The target was the Co-chaperone DjlA N-terminal domain-containing protein from Bacteroidota.

Target sequence: MSTSPKGRSIKLEHFANLVALAYSDNFLDEQEQAFLSERAEEYGLPADEVQKLIKTADELKFIVPLNEEEKEEQLSDIVYMAMIDGDVHEKEYQLCLAIAEKLGFRKKDLDYVIELTKKLWS

Starting nanobody, numbered sequentially along the chain: QVQLQESGGGLVQAGGSLRLSCVASGRTYHILAMVWFRQAPGKERKFVAAIIRRHTRSAESVKGRFTISRDNAKNTVHLQMNSLKPEDTAVYYCHSDDFRNRASYWGKGTQVTVSS

A model of the two together, with the target as the first chain:
């Protein structure tokens, strides 16, 4: 990432990776922008920082955390952000899968985290 | 590969407090969730509270009274139990899921007895 860190929270760093990957085809469609904004608000992220990240999505790069605990924490956070009432819609699932694979997880790892989250939050 | 050990149970009067601990040891770096269950005499084991990394949830019957927290540096999960009632009397079990190994683990349980 070419910009200096400003002491972003861990949650905001995970969100930035989500934005970077959603932008990967040089485009954020209206559904992706709505998803990102809704999940960020429900997750309690600062609205001004969220809009800044969405506006500058073309400058963001996906950053793979150095250690396994941080990768697992990011996976948990993206699943939590994607689930409103215990379910993940298809577009949200595909974005979660893309992030999971970038972090070095397999589809079955993501599916298990989703099922565990459903079990415990349903 | 993972061992769970509960502590902190005991006898307490109604209205009192207890703090349970569950320490995970062994190959713990893939443990995603840690969960407290309880089993009252003659009843089935019931969910109490869970933590998935830093996200927590509690059963409605204990909401506002019990708080789950996690100390990642020590692989320890705590259950702070306040305003205890006789109906909280049970054996409390710690449970974990290791998502990479598809394995789950149970502790041996710790007895909590709340007297009138």
């Amino acid at each position: 990432m070419s910009t200096s860190p400003k002491g972003r929270s861990i949650k905001l760093e995970h969100f930035a990776n989500l934005v970077a990957l959603a932008y990967s085809d040089n485009f954020l469609d209206e559904q992706e922008q709505a998803f990102l904004s809704e999940r960020a608000e429900e997750y309690g992220l600062p609205a001004d920082e969220v809009q800044k990240l969405i506006k500058t999505a073309d400058e963001l790069k996906f950053i793979v955390p150095l250690n396994e605990e941080e990768k697992e924490e990011q996976l948990s956070d993206i699943v939590y952000m994607a689930m409103i009432d215990g379910d993940v819609h298809e577009k949200e699932y595909q974005l979660c899968l893309a992030i999971a694979e970038k972090l070095g997880f397999r589809k079955k790892d993501l599916d298990y985290v989703i099922e565990l989250t459903k079990k415990l939050w349903s | 590969q993972v061992q769970l050990q509960e502590s902190g149970g005991g006898l307490v009067q109604a209205g009192g407090s207890l703090r349970l601990s569950c320490v995970a040891s062994g190959r713990t770096y893939h443990i995603l969730a840690m969960v407290w269950f309880r089993q009252a005499p003659g009843k089935e084991r019931k969910f109490v509270a869970a933590i998935i990394r830093r996200h927590t949830r509690s059963a409605e019957s204990v909401k506002g009274r019990f708080t789950i927290s996690r100390d990642n540096a020590k692989n320890t999960v705590h259950l702070q139990m306040n305003s205890l009632k006789p109906e909280d009397t049970a054996v409390y079990y710690c449970h974990s899921d290791d998502f990479r190994n598809r394995a789950s683990y149970w502790g041996k349980g710790t007895q909590v007895t709340v007297s009138s």

All structures and outcomes here were computed by comparing predicted complexes, and none was measured.

## Candidate 1

With Arg54Trp and Phe99Tyr, the binder was expected to bind about as tightly as the starting design, which remained the baseline. In CDR2, Arg54 had formed salt bridges with target Glu73 and Asp77, whereas tryptophan lay against Lys11 and Asp77. In CDR3, tyrosine kept the phenylalanine's packing and added a hydrogen bond to target Glu72. Gains and losses may have cancelled.

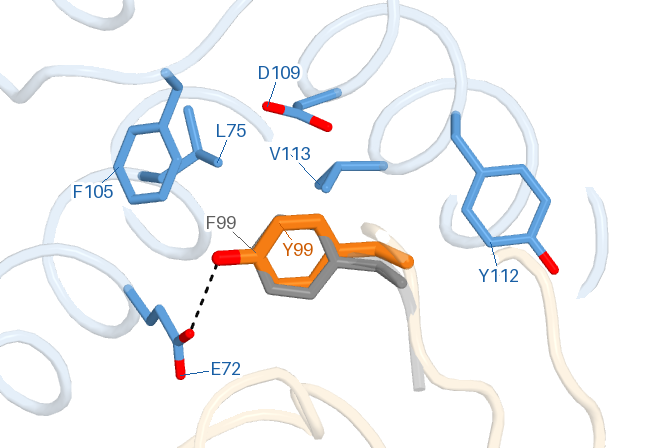
Phe99Tyr near target Glu72, Phe105 and Tyr112, with the old side chain gray, the new one orange and target residues blue. Only one of the repeated predictions is pictured each time, with dashes for its possible hydrogen bonds; only those that persist from model to model count as bonds in the text.

## Candidate 2

The predicted binding of Ile52Leu with Arg54Gly was roughly level with the baseline, so neither edit was kept. CDR2 position 52 traded target Leu120 for Tyr80 and Trp121, while glycine gave up all of Arg54's contacts. Binder Arg53 switched its salt bridge from target Glu72 to Asp77, perhaps covering for the missing charge.

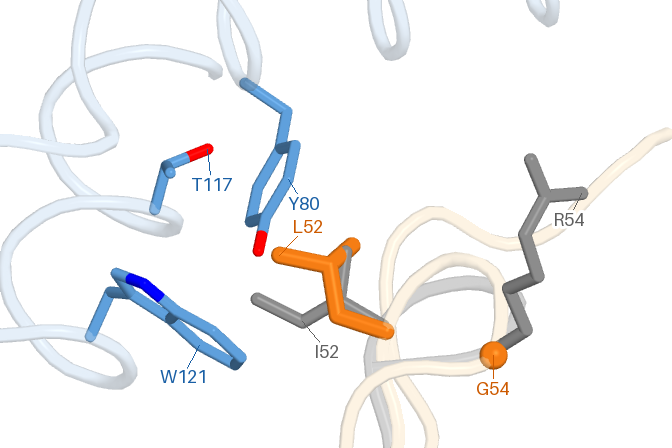
Ile52Leu and Arg54Gly, with the old binder overlaid on the new pose, near target Tyr80, Thr117 and Trp121.

## Candidate 3

Leu32Pro with Phe99Leu brought a decline in predicted affinity, and the baseline stood. Leu32 in CDR1 had packed against target Val113 and Leu116, and Phe99 against Glu72, Phe105, Asp109, Tyr112 and Val113. The edited binder could not be placed reliably, so there were no new contacts to interpret.

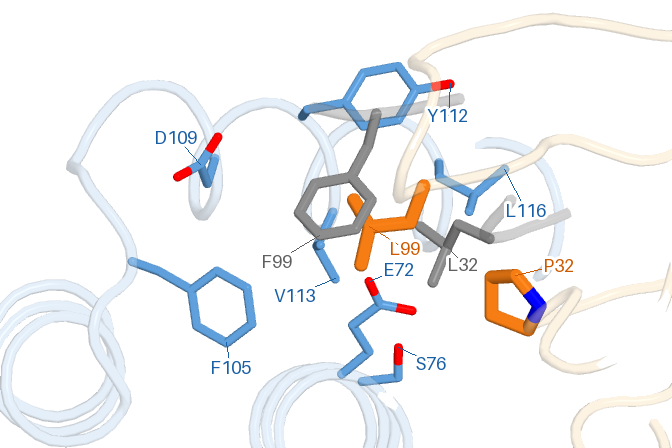
Leu32Pro and Phe99Leu near target Phe105, Tyr112, Val113 and Leu116.

## Candidate 4

Val35Ala, in CDR1, did not appreciably alter the modelled affinity and was not kept. The valine had made no consistent target contact, and alanine only grazed target Leu120, so there was apparently little to lose in this pose.

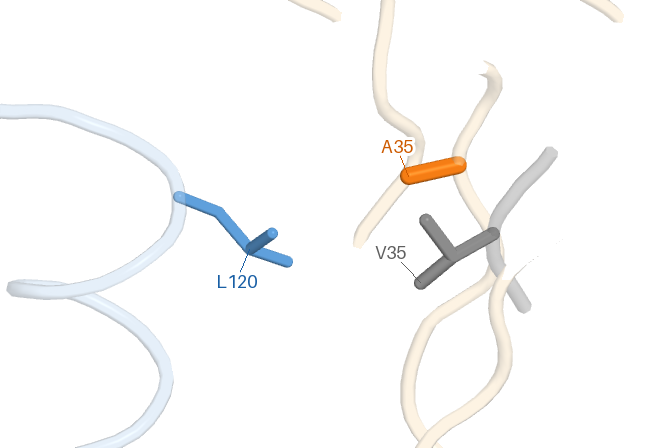
Val35Ala near target Leu120.

## Candidate 5

Phe99Leu alone left the predicted hold tighter and became the baseline. Of the phenylalanine's five target partners, leucine retained only Tyr112. Elsewhere, binder Ile31 gained packing on target Glu72 and His55 on Asp77, while Leu32 lost its contacts. The smaller side chain may have let the loops settle differently, though the contacts did not clearly explain the gain. The result also pointed to the proline as the likely problem in candidate 3.

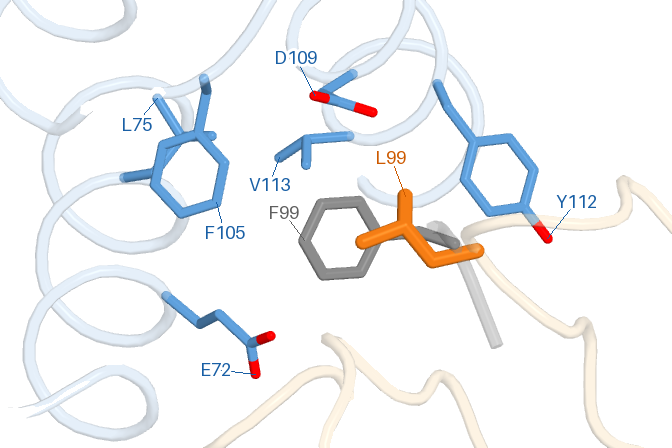
Phe99Leu near target Glu72, Phe105, Tyr112 and Val113.

## Candidate 6

With His30Asn and Arg57Ala, the binder was expected to bind less tightly, and both were dropped. CDR1 position 30 only brushed target Glu72 with either residue. In CDR2, Arg57 had hydrogen-bonded to the backbone of target Leu120 and packed against Leu120 and Trp121; alanine kept just the Leu120 packing, and the pose shifted. Losing that bond was a plausible cost, but the edits were not separated.

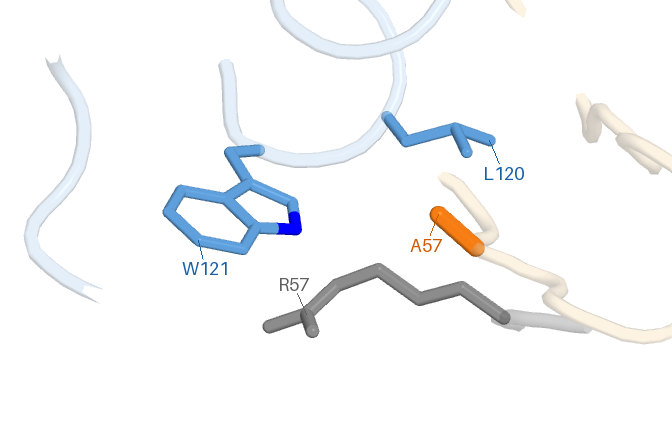
Arg57Ala near target Leu120 and Trp121.

## Candidate 7

The predicted binding of Ala50Ser with Asp98Ala was far worse than that of the baseline, which stayed. Ala50 in CDR2 had lightly touched target Leu120, and Asp98 in CDR3 had lightly touched Tyr112. No dependable pose emerged afterwards. Such marginal contacts did not explain the loss; either residue may have been supporting the binder's own shape.

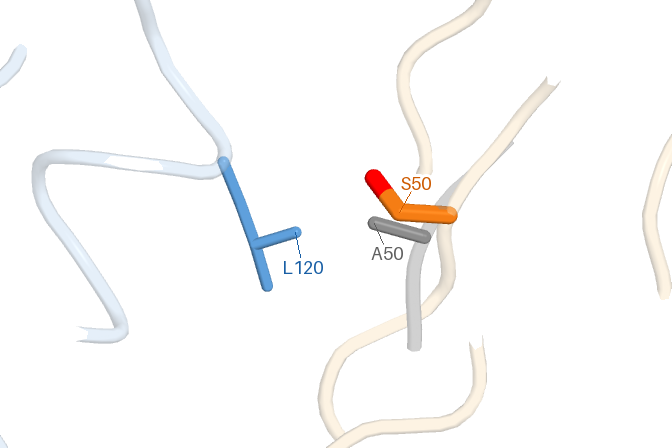
Ala50Ser near target Leu120.

## Candidate 8

Ile52Glu brought a steep decline in predicted affinity and was discarded. Ile52 had rested against Leu116, Thr117 and Leu120 on a target helix, and with glutamate the complex could no longer be modelled with confidence. Pressing a carboxylate onto this largely hydrophobic patch would strip away its water without supplying a charged partner, which was the likely penalty.

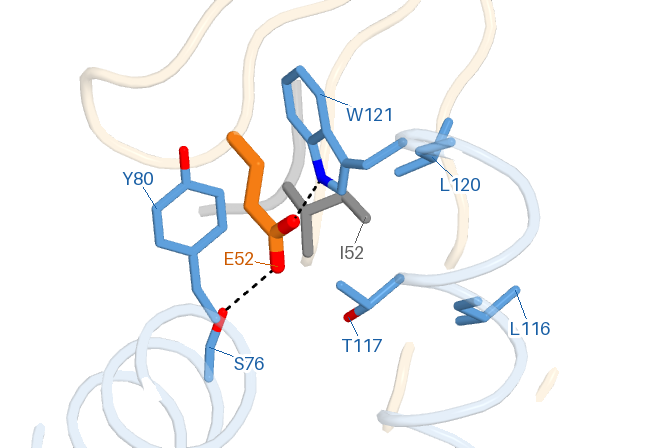
Ile52Glu near target Leu116, Thr117, Leu120 and Trp121.

## Candidate 9

Leu32Ile and Arg102Tyr together increased the modelled affinity and were carried forward. Leu32 had no steady contact by then, and isoleucine only skimmed target Glu72, Tyr112, Val113 and Leu116. In CDR3, Arg102 had packed against target Tyr112; tyrosine kept that contact, added Lys108, and hydrogen-bonded to Arg106 and Asp109. The pose shifted, bringing binder Val35 and Ala50 onto target Leu120 and Ile52 onto Trp121. The tyrosine's new bonds were suggestive, but neither edit was tested alone.

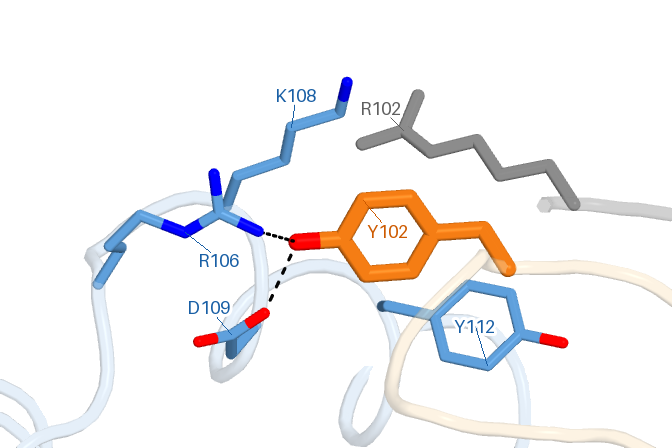
Arg102Tyr near target Arg106, Lys108, Asp109 and Tyr112.

## Candidate 10

Tyr102Leu left the predicted hold much looser, so the tyrosine stayed. Leucine still packed against target Lys108 and Tyr112 but lost the hydrogen bonds to Arg106 and Asp109. Binder Ile52 and His55 also came away from target Trp121. Packing alone seemed insufficient here: tyrosine's hydroxyl can both donate and accept hydrogen bonds, which suits a site with opposite charges close together.

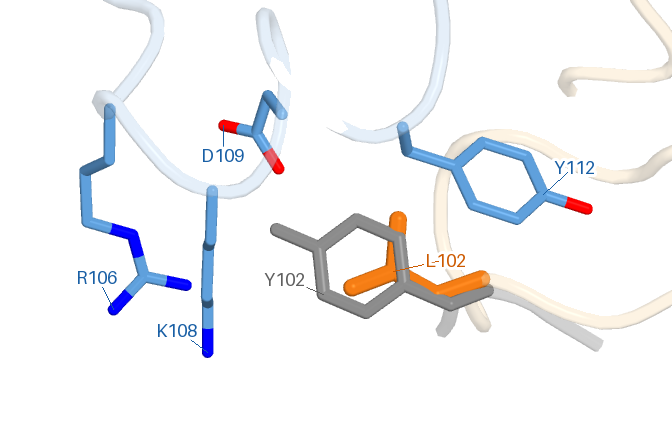
Tyr102Leu near target Arg106, Lys108, Asp109 and Tyr112.

## Candidate 11

With Arg100Asp and Tyr102Trp, the binder was expected to bind less tightly, and the baseline was unchanged. CDR3 position 100 swapped a glancing contact with target Glu68 for one with Lys108. Tryptophan held none of Tyr102's contacts, and the pose moved. This suggested that an aromatic ring was not enough at 102, although the charge reversal at 100 may have contributed.

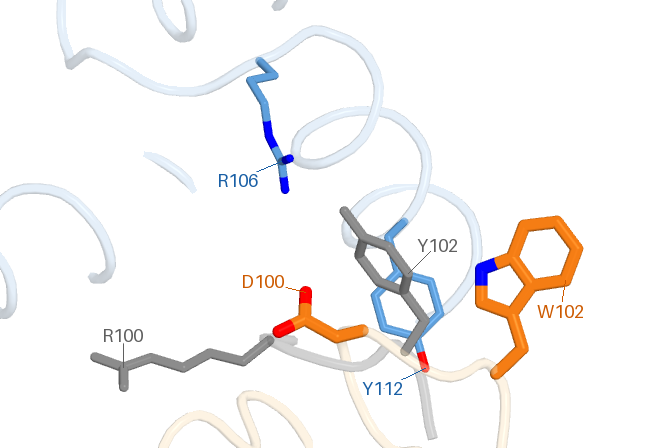
Arg100Asp and Tyr102Trp, with the old binder overlaid on the new pose, near target Arg106 and Tyr112.

## Candidate 12

The predicted binding of Arg100Tyr was about equal to that of the baseline, and the arginine was retained. It had only grazed target Glu68, and tyrosine found no lasting partner. Position 100 thus appeared peripheral and did not seem to need a positive charge.

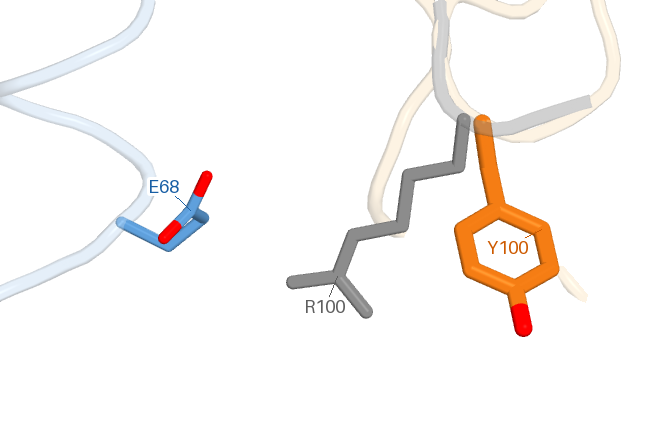
Arg100Tyr near target Glu68.

## Candidate 13

His30Ala brought a decline in predicted affinity and was not kept. In this baseline His30 donated a hydrogen bond to target Glu72, which alanine barely reached, and binder Leu99 also lost its packing on that glutamate. The imidazole probably helped secure CDR1 against the acidic helix, so the asparagine may have shared in the loss in candidate 6.

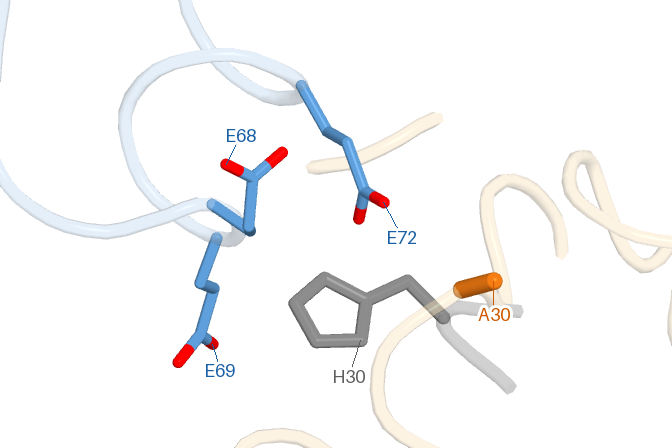
His30Ala near target Glu68, Glu69 and Glu72.

## Candidate 14

Ala103Thr, in CDR3, made no real difference to the modelled affinity and was set aside. Both side chains only brushed target Tyr112, consistent with a position at the rim of the interface. Binder Arg100 picked up a salt bridge to target Glu68 without evident benefit.

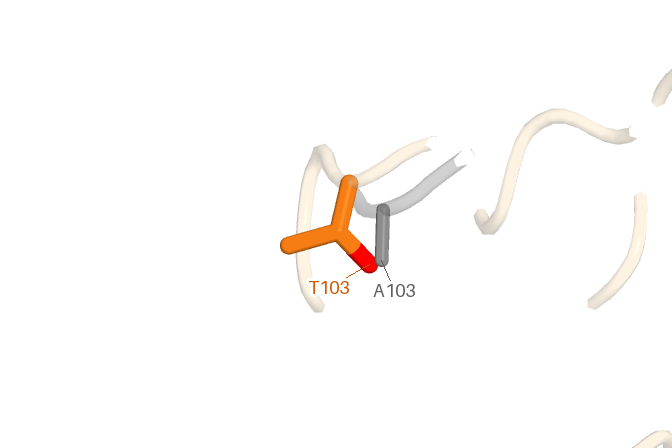
Ala103Thr, with no target residue close enough to be drawn.

## Candidate 15

Ile52Leu with Arg57Asn left the predicted hold tighter and became the baseline. Leucine kept the isoleucine's contacts with target Leu116 and Trp121 but released Thr117 and Leu120. Asparagine preserved the arginine's hydrogen bond to the Leu120 backbone and its packing on Trp121, while losing the Leu120 packing. A short amide could evidently serve that carbonyl without a charge. The contacts did not explain the gain, however, and neither edit could be credited alone.

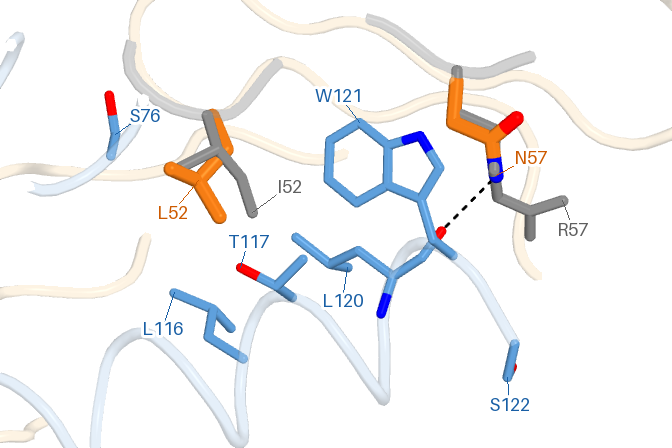
Ile52Leu and Arg57Asn near target Leu116, Thr117, Leu120 and Trp121.

## Candidate 16

With Arg53Leu and Thr56Ser, both in CDR2, the binder was expected to bind far less tightly, and neither was kept. Arg53 had formed salt bridges with target Glu69, Glu72 and Glu73. Leucine packed against Glu72, Ser76 and Val113 but offered the acidic cluster no countercharge. Position 56 barely met target Trp121 either way, making the lost salt bridges the likelier cause, though this was not isolated.

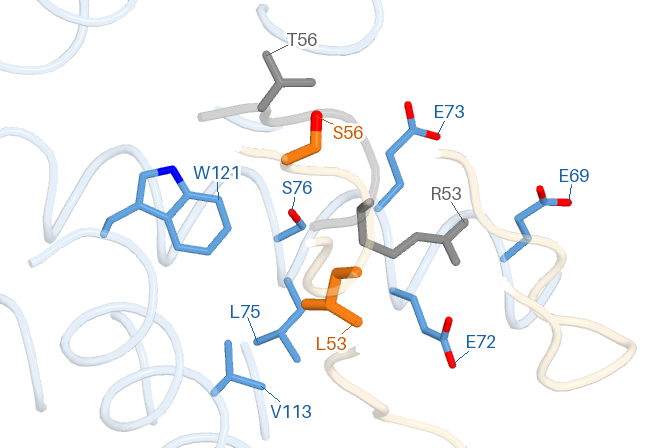
Arg53Leu and Thr56Ser near target Glu69, Glu72, Glu73 and Trp121.

## Candidate 17

The predicted binding of Asn57Tyr with Tyr102Ala was far worse than that of the baseline, which stood. Tyr57 packed against target Tyr80, Leu120 and Trp121 but lacked the backbone hydrogen bond, while Ala102 lost every contact the tyrosine had made. Binder Leu52 and His55 also left target Trp121. Polar anchors had gone at both ends of the interface, and either loss could have mattered.

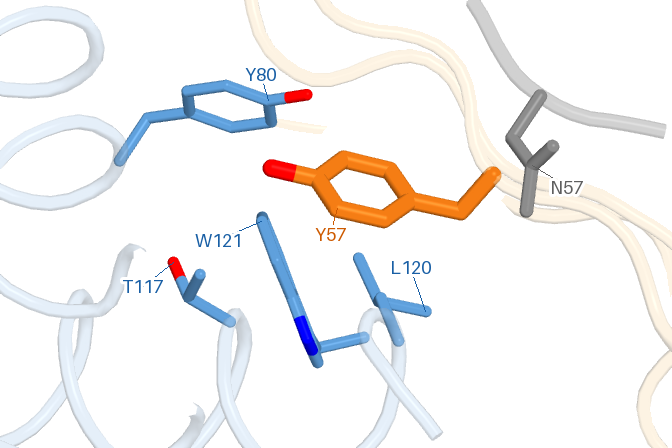
Asn57Tyr near target Tyr80, Leu120 and Trp121.

## What the predictions favored

The best design was candidate 15, carrying Leu32Ile, Ile52Leu, Arg57Asn, Phe99Leu and Arg102Tyr. It was predicted to bind far better than the starting nanobody, with moderate confidence in the modelled interface.

Final sequence: QVQLQESGGGLVQAGGSLRLSCVASGRTYHIIAMVWFRQAPGKERKFVAAILRRHTNSAESVKGRFTISRDNAKNTVHLQMNSLKPEDTAVYYCHSDDLRNYASYWGKGTQVTVSS

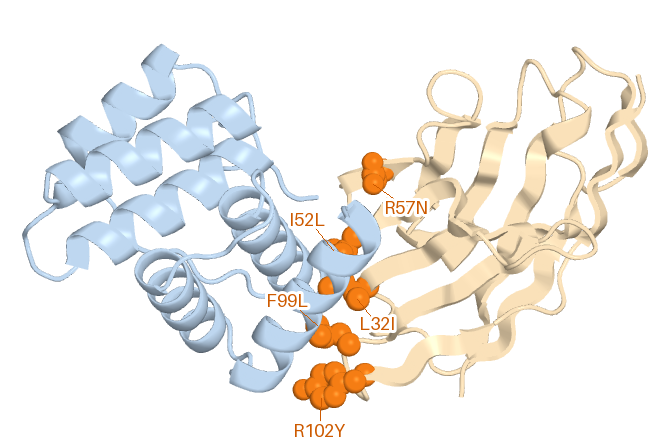
The final complex, with the target pale blue, the binder pale orange and side chains that differ from the start as orange spheres.

The predictions favored a binder that matched three kinds of target surface. On the acidic helix, they favored Arg53 against target Glu69, Glu72 and Glu73, with His30 hydrogen-bonded to Glu72. Binder His55, never varied, bonded to target Asp77. On the hydrophobic patch of target Leu116, Leu120 and Trp121, they favored leucine or isoleucine at 52, supported by Ala33, Val35 and Ala50, with a donor such as asparagine at 57 for the Leu120 backbone. Around target Tyr112, they favored leucine over phenylalanine at 99, and tyrosine at 102 to link target Arg106 and Asp109. Binder positions 54, 100 and 103 appeared more tolerant.

The clearest things to avoid were glutamate at 52, leucine at 102 and alanine at 30. Paired edits also argued, less directly, against proline at 32, removing the charge at 53, losing the hydrogen bond at 57, other replacements for Tyr102, and combining Ala50Ser with Asp98Ala.